# Mutating a minibinder against the molybdate transport system regulatory protein

The target is the molybdate transport system regulatory protein.

Target sequence: MSSENRLHFSASRSKQISNATDVMTDAPQPPLKPILRISFSGQDRLGRGKMELLEHIQETGSISAAGRAMDMSYRRAWLLISELNHMFREPVVESQRGGQKGGGAALTPFGEELLRRFRSMETTLRAAIADDLNWLEINRNPAEASSEKS

Starting binder: PSPELIEEIERELDEYFEDFQRESRGASPEERIEMINRFFDDFYRRVGLSDEDFDEDDEEDWD

Modelled complex:
């Protein structure tokens, strides 16, 4: 059974692509990024969304501004912070009633340590599985990888 | 209402989060959700606003 059936089909398609001026000047692909999520007993979860919210609170001093930075509704931000503040023996976020500049929010010392440790865990995880991430990347379907590059 | 007014209202609401934390001590997760929803609904009623005057909840999974 000859290879003729496959050669005819493959050859004609590849020549048409070379004429496009929009042909890929590939930007560097971002590296594979593992996503860490810790599931506690019950329904408690600790992951990227809660950590980003904490970072924005730390940067802005405001629950409102933090939620807005993430396109998260204000009510949703309250729900997540409430979850965080009940997950542990100590609160993660505190707010100030009538604060120095008309209210605000900040991480507690425990919240600062939680954020630091979670980011450290992410860094450690990525380093520990770097060879596996490379193996995954090498073995990607080229058709799917090319689609994402454009 | 203007986006600036909404932001001012939300900034003011930040002040009440500590009161909520005290009131919700010992509540179950489901009870805390109900308490938050009642707080926002009651606040909106008092100031003559509604959920439509604030950003809508998105559907993203915010773990």
């Amino acid at each position: 059974m000859s290879s003729e059936n496959r050669l005819h089909f493959s050859a004609s398609r590849s020549k048409q692509i070379s004429n496009a001026t929009d042909v890929m000047t590939d930007a560097p692909q971002p590296p594979l990024k593992p996503i860490l999520r810790i599931s506690f007993s019950g329904q408690d979860r600790l992951g990227r969304g809660k950590m980003e919210l904490l970072e924005h609170i730390q940067e802005t001093g405001s629950i409102s501004a933090a939620g807005r930075a993430m396109d998260m509704s204000y009510r949703r931000a309250w729900l997540l912070i409430s979850e965080l503040n009940h997950m542990f023996r100590e609160p993660v976020v505190e707010s100030q009633r009538g604060g120095q500049k008309g209210g605000g929010a900040a991480l507690t010392p425990f919240g600062e340590e939680l954020l630091r440790r979670f980011r450290s865990m992410e860094t450690t995880l990525r380093a520990a599985i770097a060879d596996d991430l490379n193996w995954l990347e090498i073995n990607r379907n080229p058709a799917e990888a090319s689609s994402e590059k454009s | 209402p203007s986006p600036e007014l909404i932001e001012e209202i939300e900034r003011e609401l930040d002040e009440y989060f500590e009161d909520f934390q005290r009131e919700s001590r010992g509540a179950s997760p489901e009870e805390r959700i109900e308490m938050i929803n009642r707080f926002f609904d009651d606040f909106y009623r008092r100031v003559g606003l509604s959920d439509e005057d604030f950003d809508e909840d998105d559907e993203e999974d915010w773990d």

Every structure and outcome here is a computed prediction, with no affinity measurements behind it.

## Trial 1: Phe17 to Gln, Phe40 to Arg

The starting binder is the first reference. Its Phe17, in helix 1, rests against target Ile63, Trp78 and Ile81, and its Phe40, in helix 2, against target Tyr74, Arg75 and Trp78. What happens when they become glutamine and arginine?

Result: Predicted affinity falls sharply, and the binder cannot be placed reliably. Polar side chains probably cannot replace two rings covering a hydrophobic patch, and arginine may also repel target Arg75. The reference stays.

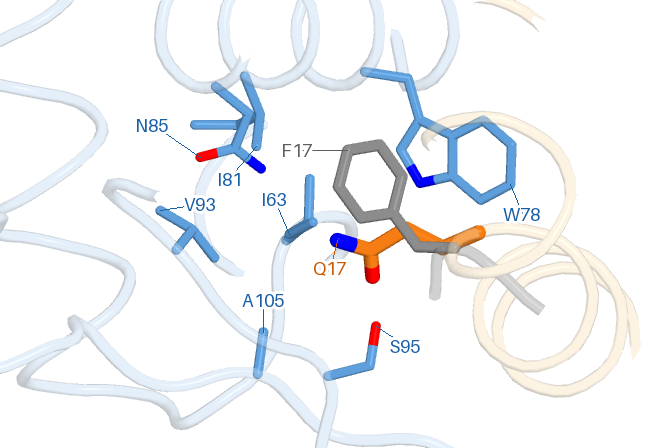
Phe17 to Gln near target Ile63, Trp78 and Ile81, with the old side chain gray, the new one orange and target residues blue. Each close-up shows one of several predicted models, with close polar atoms joined by dashes; the text goes by what most predictions agree on, which may be fewer bonds.

## Trial 2: Arg25 to Ile, Ile36 to Val

The binder's loop residue Arg25 has no lasting target contact, while Ile36 in helix 2 lies against target Trp78 and Leu79. How do isoleucine and valine fare?

Result: Predicted binding is reduced, and neither mutation is kept. Val36 retains both partners, and Ile25 grazes target His86. Valine, one carbon smaller, may fill the space less well, though its effect is not isolated.

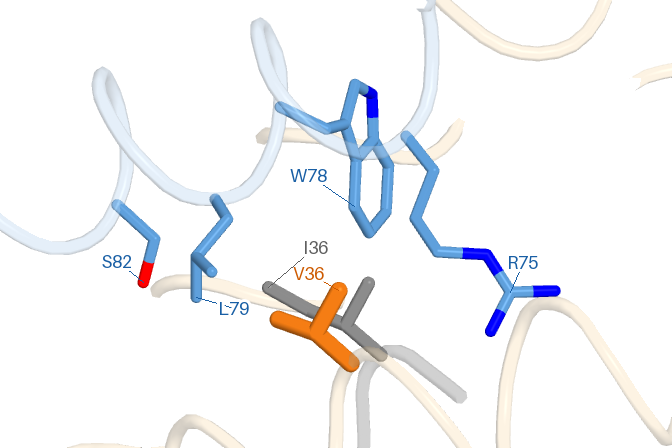
Ile36 to Val beside target Trp78 and Leu79.

## Trial 3: Asp55 to Gln, Asp58 to Tyr

In the binder's acidic tail, Asp55 forms a salt bridge with target Arg68, and Asp58 brushes target Asp71. What follows from neutralizing both?

Result: The pair is predicted to be harmless but brings no gain, so the reference stays. The binder shifts, Gln55 meets target Ser73, and Tyr58 finds no stable partner. The lost salt bridge seems to contribute little.

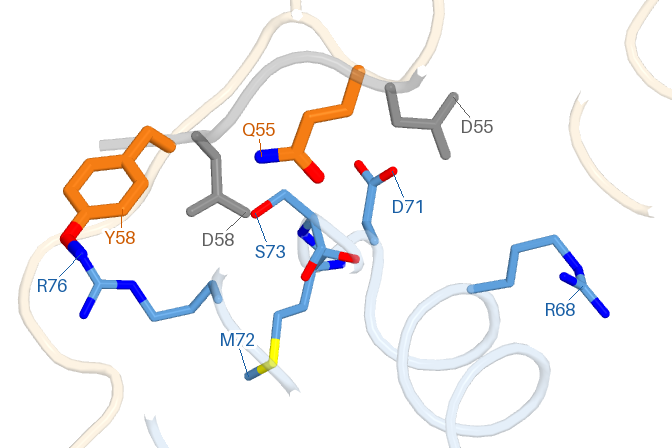
Asp55 to Gln and Asp58 to Tyr near target Arg68, Asp71 and Ser73.

## Trial 4: Ile36 to Asp, Asp51 to Asn

Binder Ile36 covers target Trp78 and Leu79, and Asp51 in the tail pairs with target Arg75. What if the first gains a negative charge and the second loses one?

Result: Predicted affinity decreases, and both mutations are dropped. Asp36 trades its packing for a hydrogen bond to target Ser82, while Asn51 lets go of the target. A carboxylate probably suits this hydrophobic surface poorly.

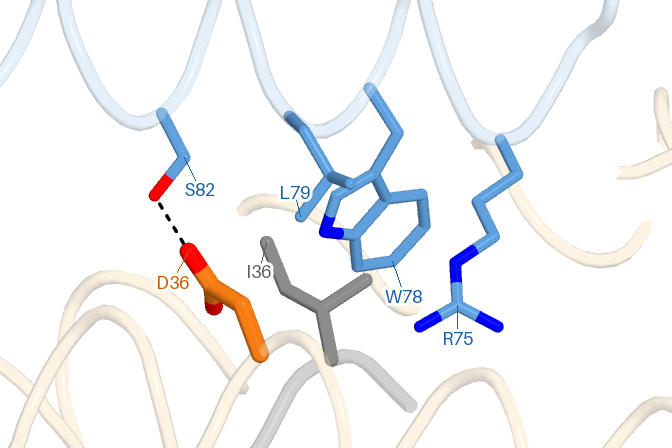
Ile36 to Asp near target Trp78, Leu79 and Ser82.

## Trial 5: Asp14 to Ser, Phe20 to Thr

In helix 1, Asp14 packs against target Ile63 and Tyr74 and hydrogen-bonds to both, as well as to target Ser95. Binder Phe20 leans on target Trp78. What do two small hydroxyl-bearing residues do here?

Result: Predicted affinity rises, and this design becomes the reference. Ser14 sits against target Gly103 and hydrogen-bonds to its backbone, Thr20 still reaches target Trp78, and binder Gln21 gains packing against target Ser82. Smaller side chains may let the helix settle better, but neither mutation can be credited alone.

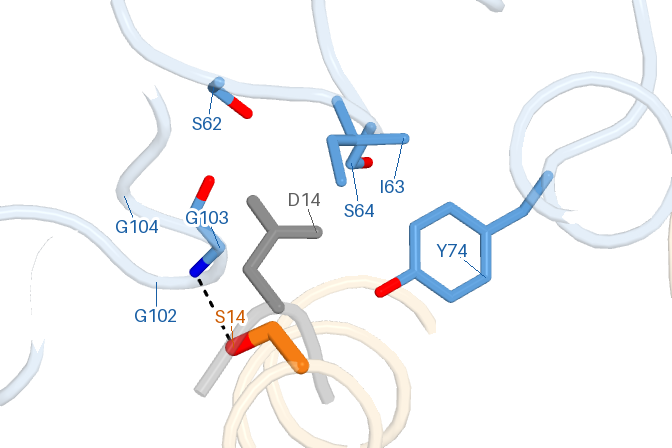
Asp14 to Ser among target Ile63, Tyr74 and Gly103.

## Trial 6: Glu10 to Phe, Gln21 to Val

Glu10 in helix 1 hydrogen-bonds to target Ser64 and Tyr74 and forms a salt bridge with target Arg68. Further along, Gln21 hydrogen-bonds to target Ser82. How does making both hydrophobic affect the complex?

Result: The mutations are predicted to destabilize it greatly and are discarded. Neither new residue holds a target contact, probably because neither side chain can hydrogen-bond to the serines.

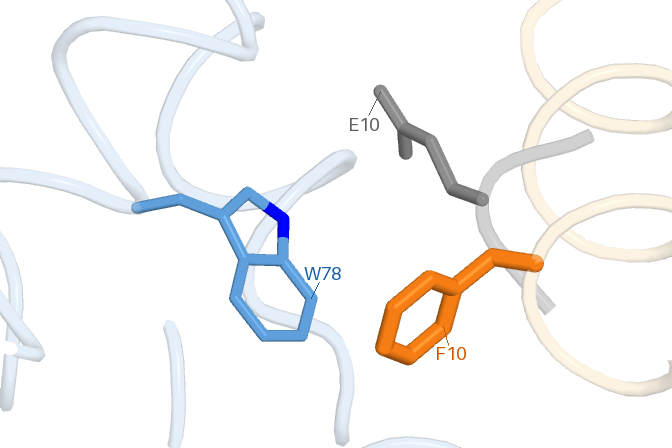
Glu10 to Phe with target Trp78, the old binder overlaid on the new pose.

## Trial 7: Glu10 to Arg, Phe17 to Met

Binder Glu10 contacts target Ser64, Arg68 and Tyr74, and Phe17 fits against target Ile63, Trp78 and Ile81. What comes of reversing the charge and replacing the ring with a flexible chain?

Result: Predicted binding is reduced, so the reference holds. Arg10 keeps target Ser64 and Tyr74 as partners but brings positive charge near target Arg68. Met17 touches the same residues as the ring did. Repulsion, looser packing or both could be responsible.

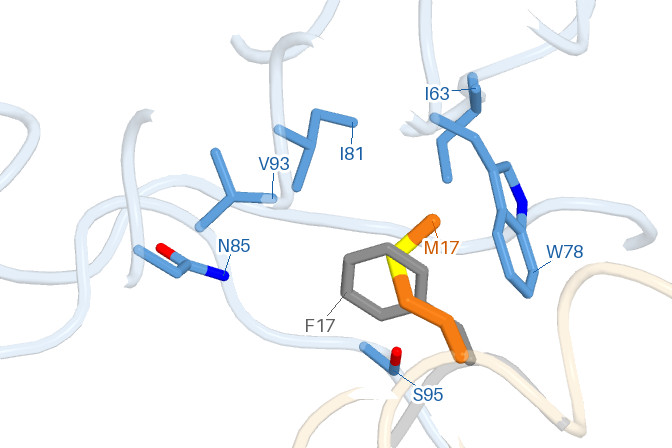
Phe17 to Met beside target Ile63, Trp78 and Ile81.

## Trial 8: Leu13 to Phe, Asp55 to Tyr

Leu13 in helix 1 rests on target Tyr74, while Asp55 in the current reference only skims target Ser73. What do aromatic rings bring to these positions?

Result: They are predicted to be very harmful and are not kept. Phe13 meets target Trp78 instead, and Tyr55 remains marginal. The binder shifts, and its Glu10 loses packing against target Tyr74. The ring at 13 may be too bulky for leucine's place.

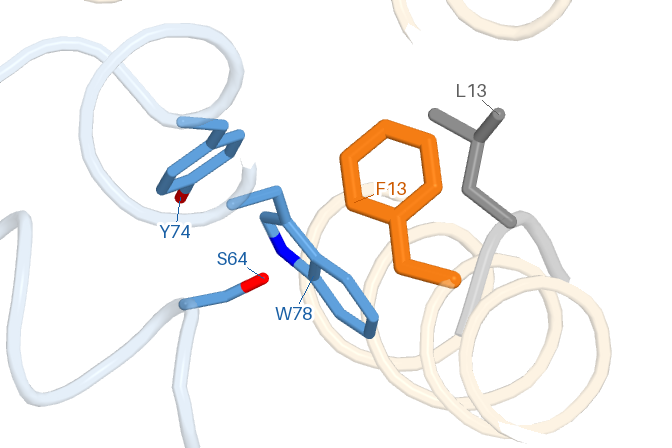
Leu13 to Phe near target Ser64, Tyr74 and Trp78.

## Trial 9: Leu13 to Thr, Arg25 to Leu

Binder Leu13 lies against target Tyr74, and Arg25 now lightly touches target His86. What if the first becomes small and polar and the second hydrophobic?

Result: Predicted affinity falls, leaving the reference in place. Thr13 hydrogen-bonds to target Tyr74, Leu25 has no steady partner, and binder Ser14 loses its bond to target Gly103. The new hydrogen bond apparently does not repay the lost leucine packing.

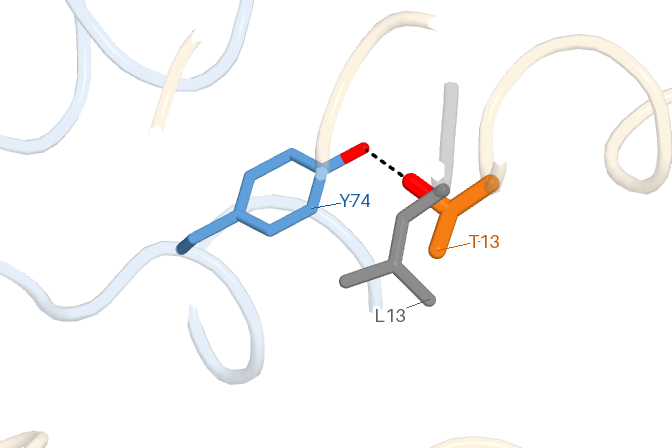
Leu13 to Thr beside target Tyr74.

## Trial 10: Phe40 to Leu, Asp51 to Ser

Binder Phe40 spans target Tyr74, Arg75 and Trp78, and Asp51 forms a salt bridge with that same arginine. How do two smaller residues compare?

Result: Predicted affinity decreases steeply, and the pair is rejected. Leu40 keeps target Arg75 and Trp78 but misses target Tyr74, while Ser51 loses the salt bridge. Leucine probably lacks the breadth to cover the whole patch.

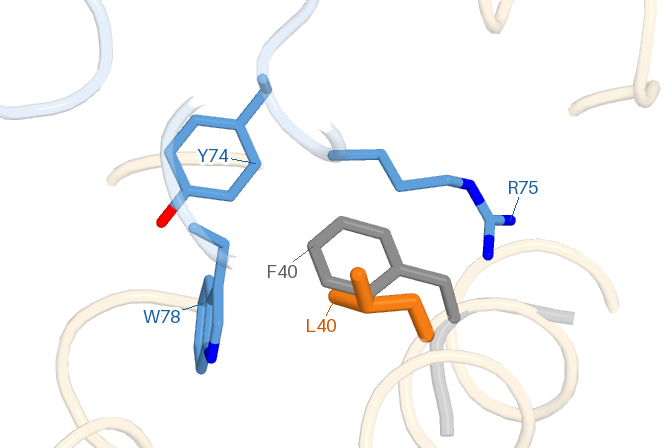
Phe40 to Leu with target Tyr74, Arg75 and Trp78.

## Trial 11: Arg11 to Pro, Tyr44 to Phe

Arg11 in helix 1 lies along target Gly102, and Tyr44 in helix 2 just reaches target Arg75. What is the effect of introducing proline and removing the tyrosine hydroxyl?

Result: Predicted binding is greatly reduced, so the reference stays. Pro11 touches target Lys101, and Phe44 remains peripheral. Proline lacks a backbone amide hydrogen and may distort the helix beside binder Glu10, whose contacts rearrange. The contacts alone do not explain so large a loss.

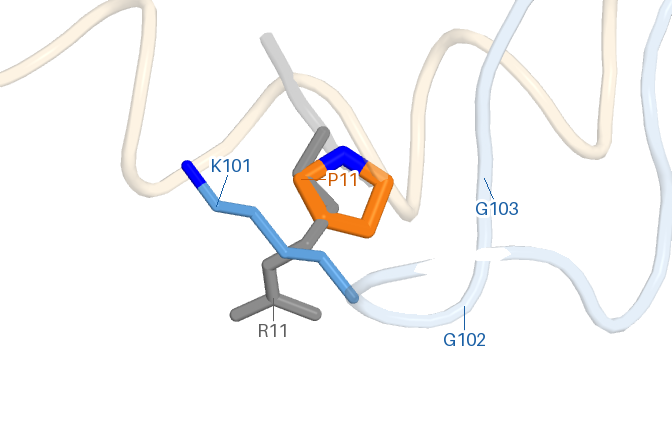
Arg11 to Pro near target Lys101, Gly102 and Gly103.

## Trial 12: Glu10 to Ile, Asp58 to Glu

Binder Glu10 makes polar contacts with target Ser64, Arg68 and Tyr74, whereas Asp58 hardly meets target Asp71. What happens with a branched hydrocarbon at 10 and a longer acid at 58?

Result: The pair is predicted to be harmful and is set aside. Ile10 still packs against target Ser64 and Tyr74, without the hydrogen bonds or salt bridge, and Glu58 makes no lasting contact. Packing alone seems insufficient at position 10.

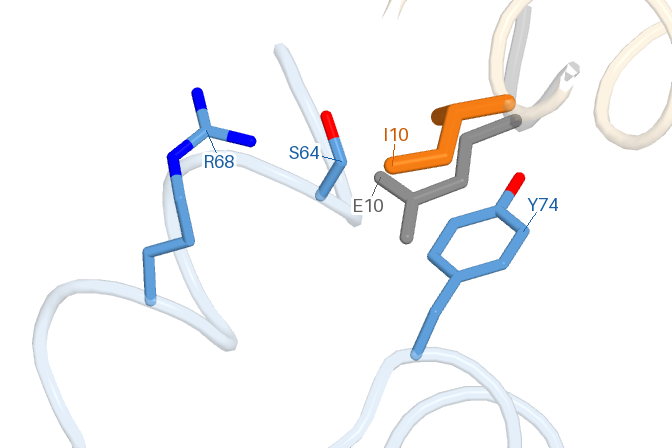
Glu10 to Ile near target Ser64, Arg68 and Tyr74.

## Trial 13: Glu18 to Asp, Asp61 to Glu

Glu18 in helix 1 hydrogen-bonds to the backbone and side chain of target Ser95. In the tail, Asp61 pairs with target Arg37. Does the length of these acids matter?

Result: Predicted binding is essentially unchanged, and the reference is retained. Asp18 still bonds to the side chain of target Ser95, which may be enough. Glu61 loses the salt bridge, suggesting that this tail contact is dispensable.

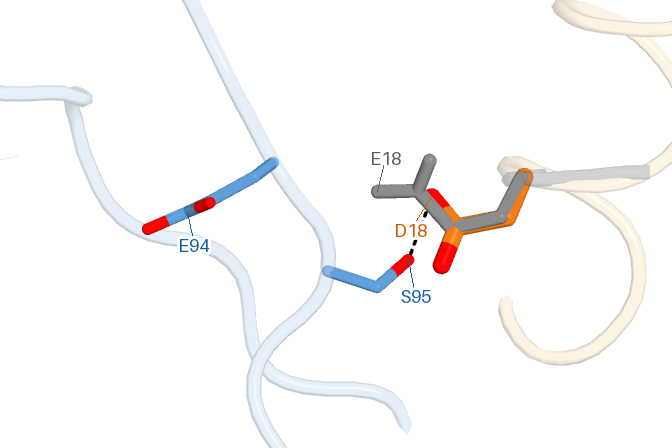
Glu18 to Asp beside target Glu94 and Ser95.

## Trial 14: Leu13 to Tyr, Asp51 to Glu

Binder Leu13 contacts target Tyr74, and Asp51 pairs with target Arg75. What does enlarging both do?

Result: It is predicted to destabilize the complex severely, and neither mutation is kept. Tyr13 finds no stable contact, Glu51 only grazes target Arg75, and binder Ser14 loses its bond to target Gly103. As in trial 8, a ring at 13 probably fits badly.

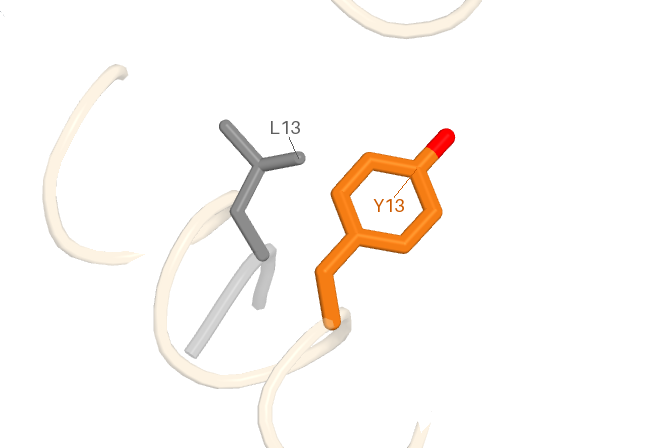
Leu13 to Tyr, with the old binder overlaid on the new pose and no target residue near enough to draw.

## Trial 15: Glu15 to Pro, Asp51 to Phe

Glu15 in helix 1 brushes target Arg97, and binder Asp51 has its salt bridge to target Arg75. How do proline and phenylalanine fare in place of these acids?

Result: Predicted affinity increases, making this the new reference. Neither new residue holds onto the target. Elsewhere, binder Pro3 gains packing against target Arg68, and Ile9 against target Tyr74, while Glu10 loses its salt bridge and bonds to target Ser62.

Helix 1 may sit differently, but similar changes accompany losses in trials 9 and 14, so the contacts do not explain the gain. The Asp51 salt bridge appears expendable, which points toward the partner mutations as the causes in trials 4, 10 and 14.

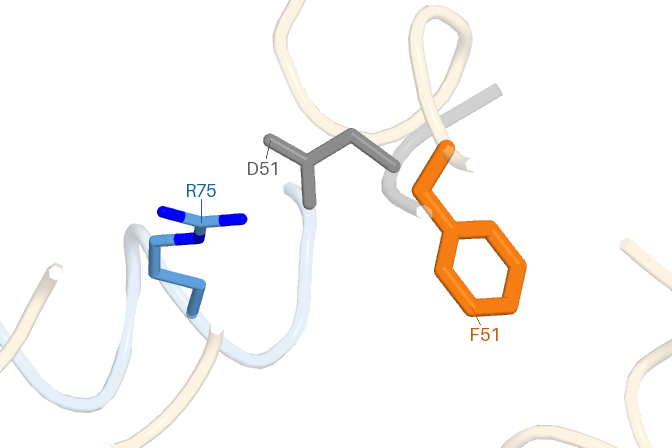
Asp51 to Phe with target Arg75.

## Trial 16: Phe17 to Met, Glu18 to Thr

Binder Phe17 sits against target Ile63, Trp78 and Ile81, and its neighbor Glu18 hydrogen-bonds to target Ser95. What happens when they become methionine and threonine?

Result: Predicted affinity falls a long way, and the reference stands. Met17 keeps the ring's partners and adds target Ser95, which Thr18 scarcely reaches. Binder Thr20 loses hold of target Trp78. Weakening adjacent anchors may loosen this stretch of helix.

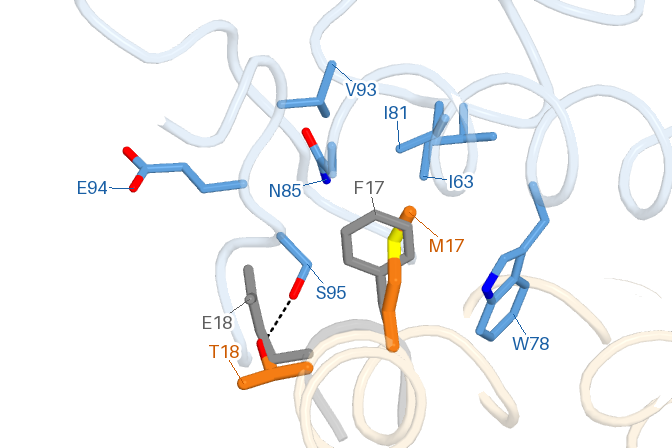
Phe17 to Met and Glu18 to Thr near target Ile63, Trp78, Ile81 and Ser95.

## The final design

The best design carries Asp14 to Ser and Phe20 to Thr from trial 5, plus Glu15 to Pro and Asp51 to Phe from trial 15. Its predicted binding is greatly improved over the start, and its interface is modelled with confidence.

Final binder: PSPELIEEIERELSPYFEDTQRESRGASPEERIEMINRFFDDFYRRVGLSFEDFDEDDEEDWD

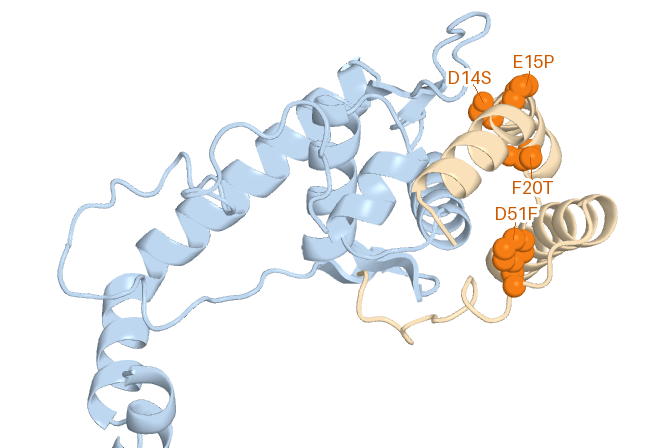
The final complex, with the target pale blue, the binder pale orange and the mutated side chains as orange spheres.

## What this target wants from a binder

The predictions favor hydrophobic cover for target Tyr74, Trp78 and their neighbors: leucine at binder position 13, phenylalanine at 17 and 40, and isoleucine at 36. Around this core they favor hydrogen bonds, from Glu10 to target Ser64, Ser14 to target Gly103, Thr20 to target Trp78, and an acid at 18 to target Ser95. Binder Asp41 pairs with target Arg75, and binder Trp62 packs against target Met70, Met72, Arg76 and Leu80, though neither position is tested.

The predictions disfavor rings or threonine at 13, hydrophobic or positive residues at 10, smaller or polar replacements at 17, 36 and 40, and possibly proline at 11. The tail's salt bridges from 51, 55 and 61 appear optional. Because every trial pairs two mutations, each single-position preference remains an inference.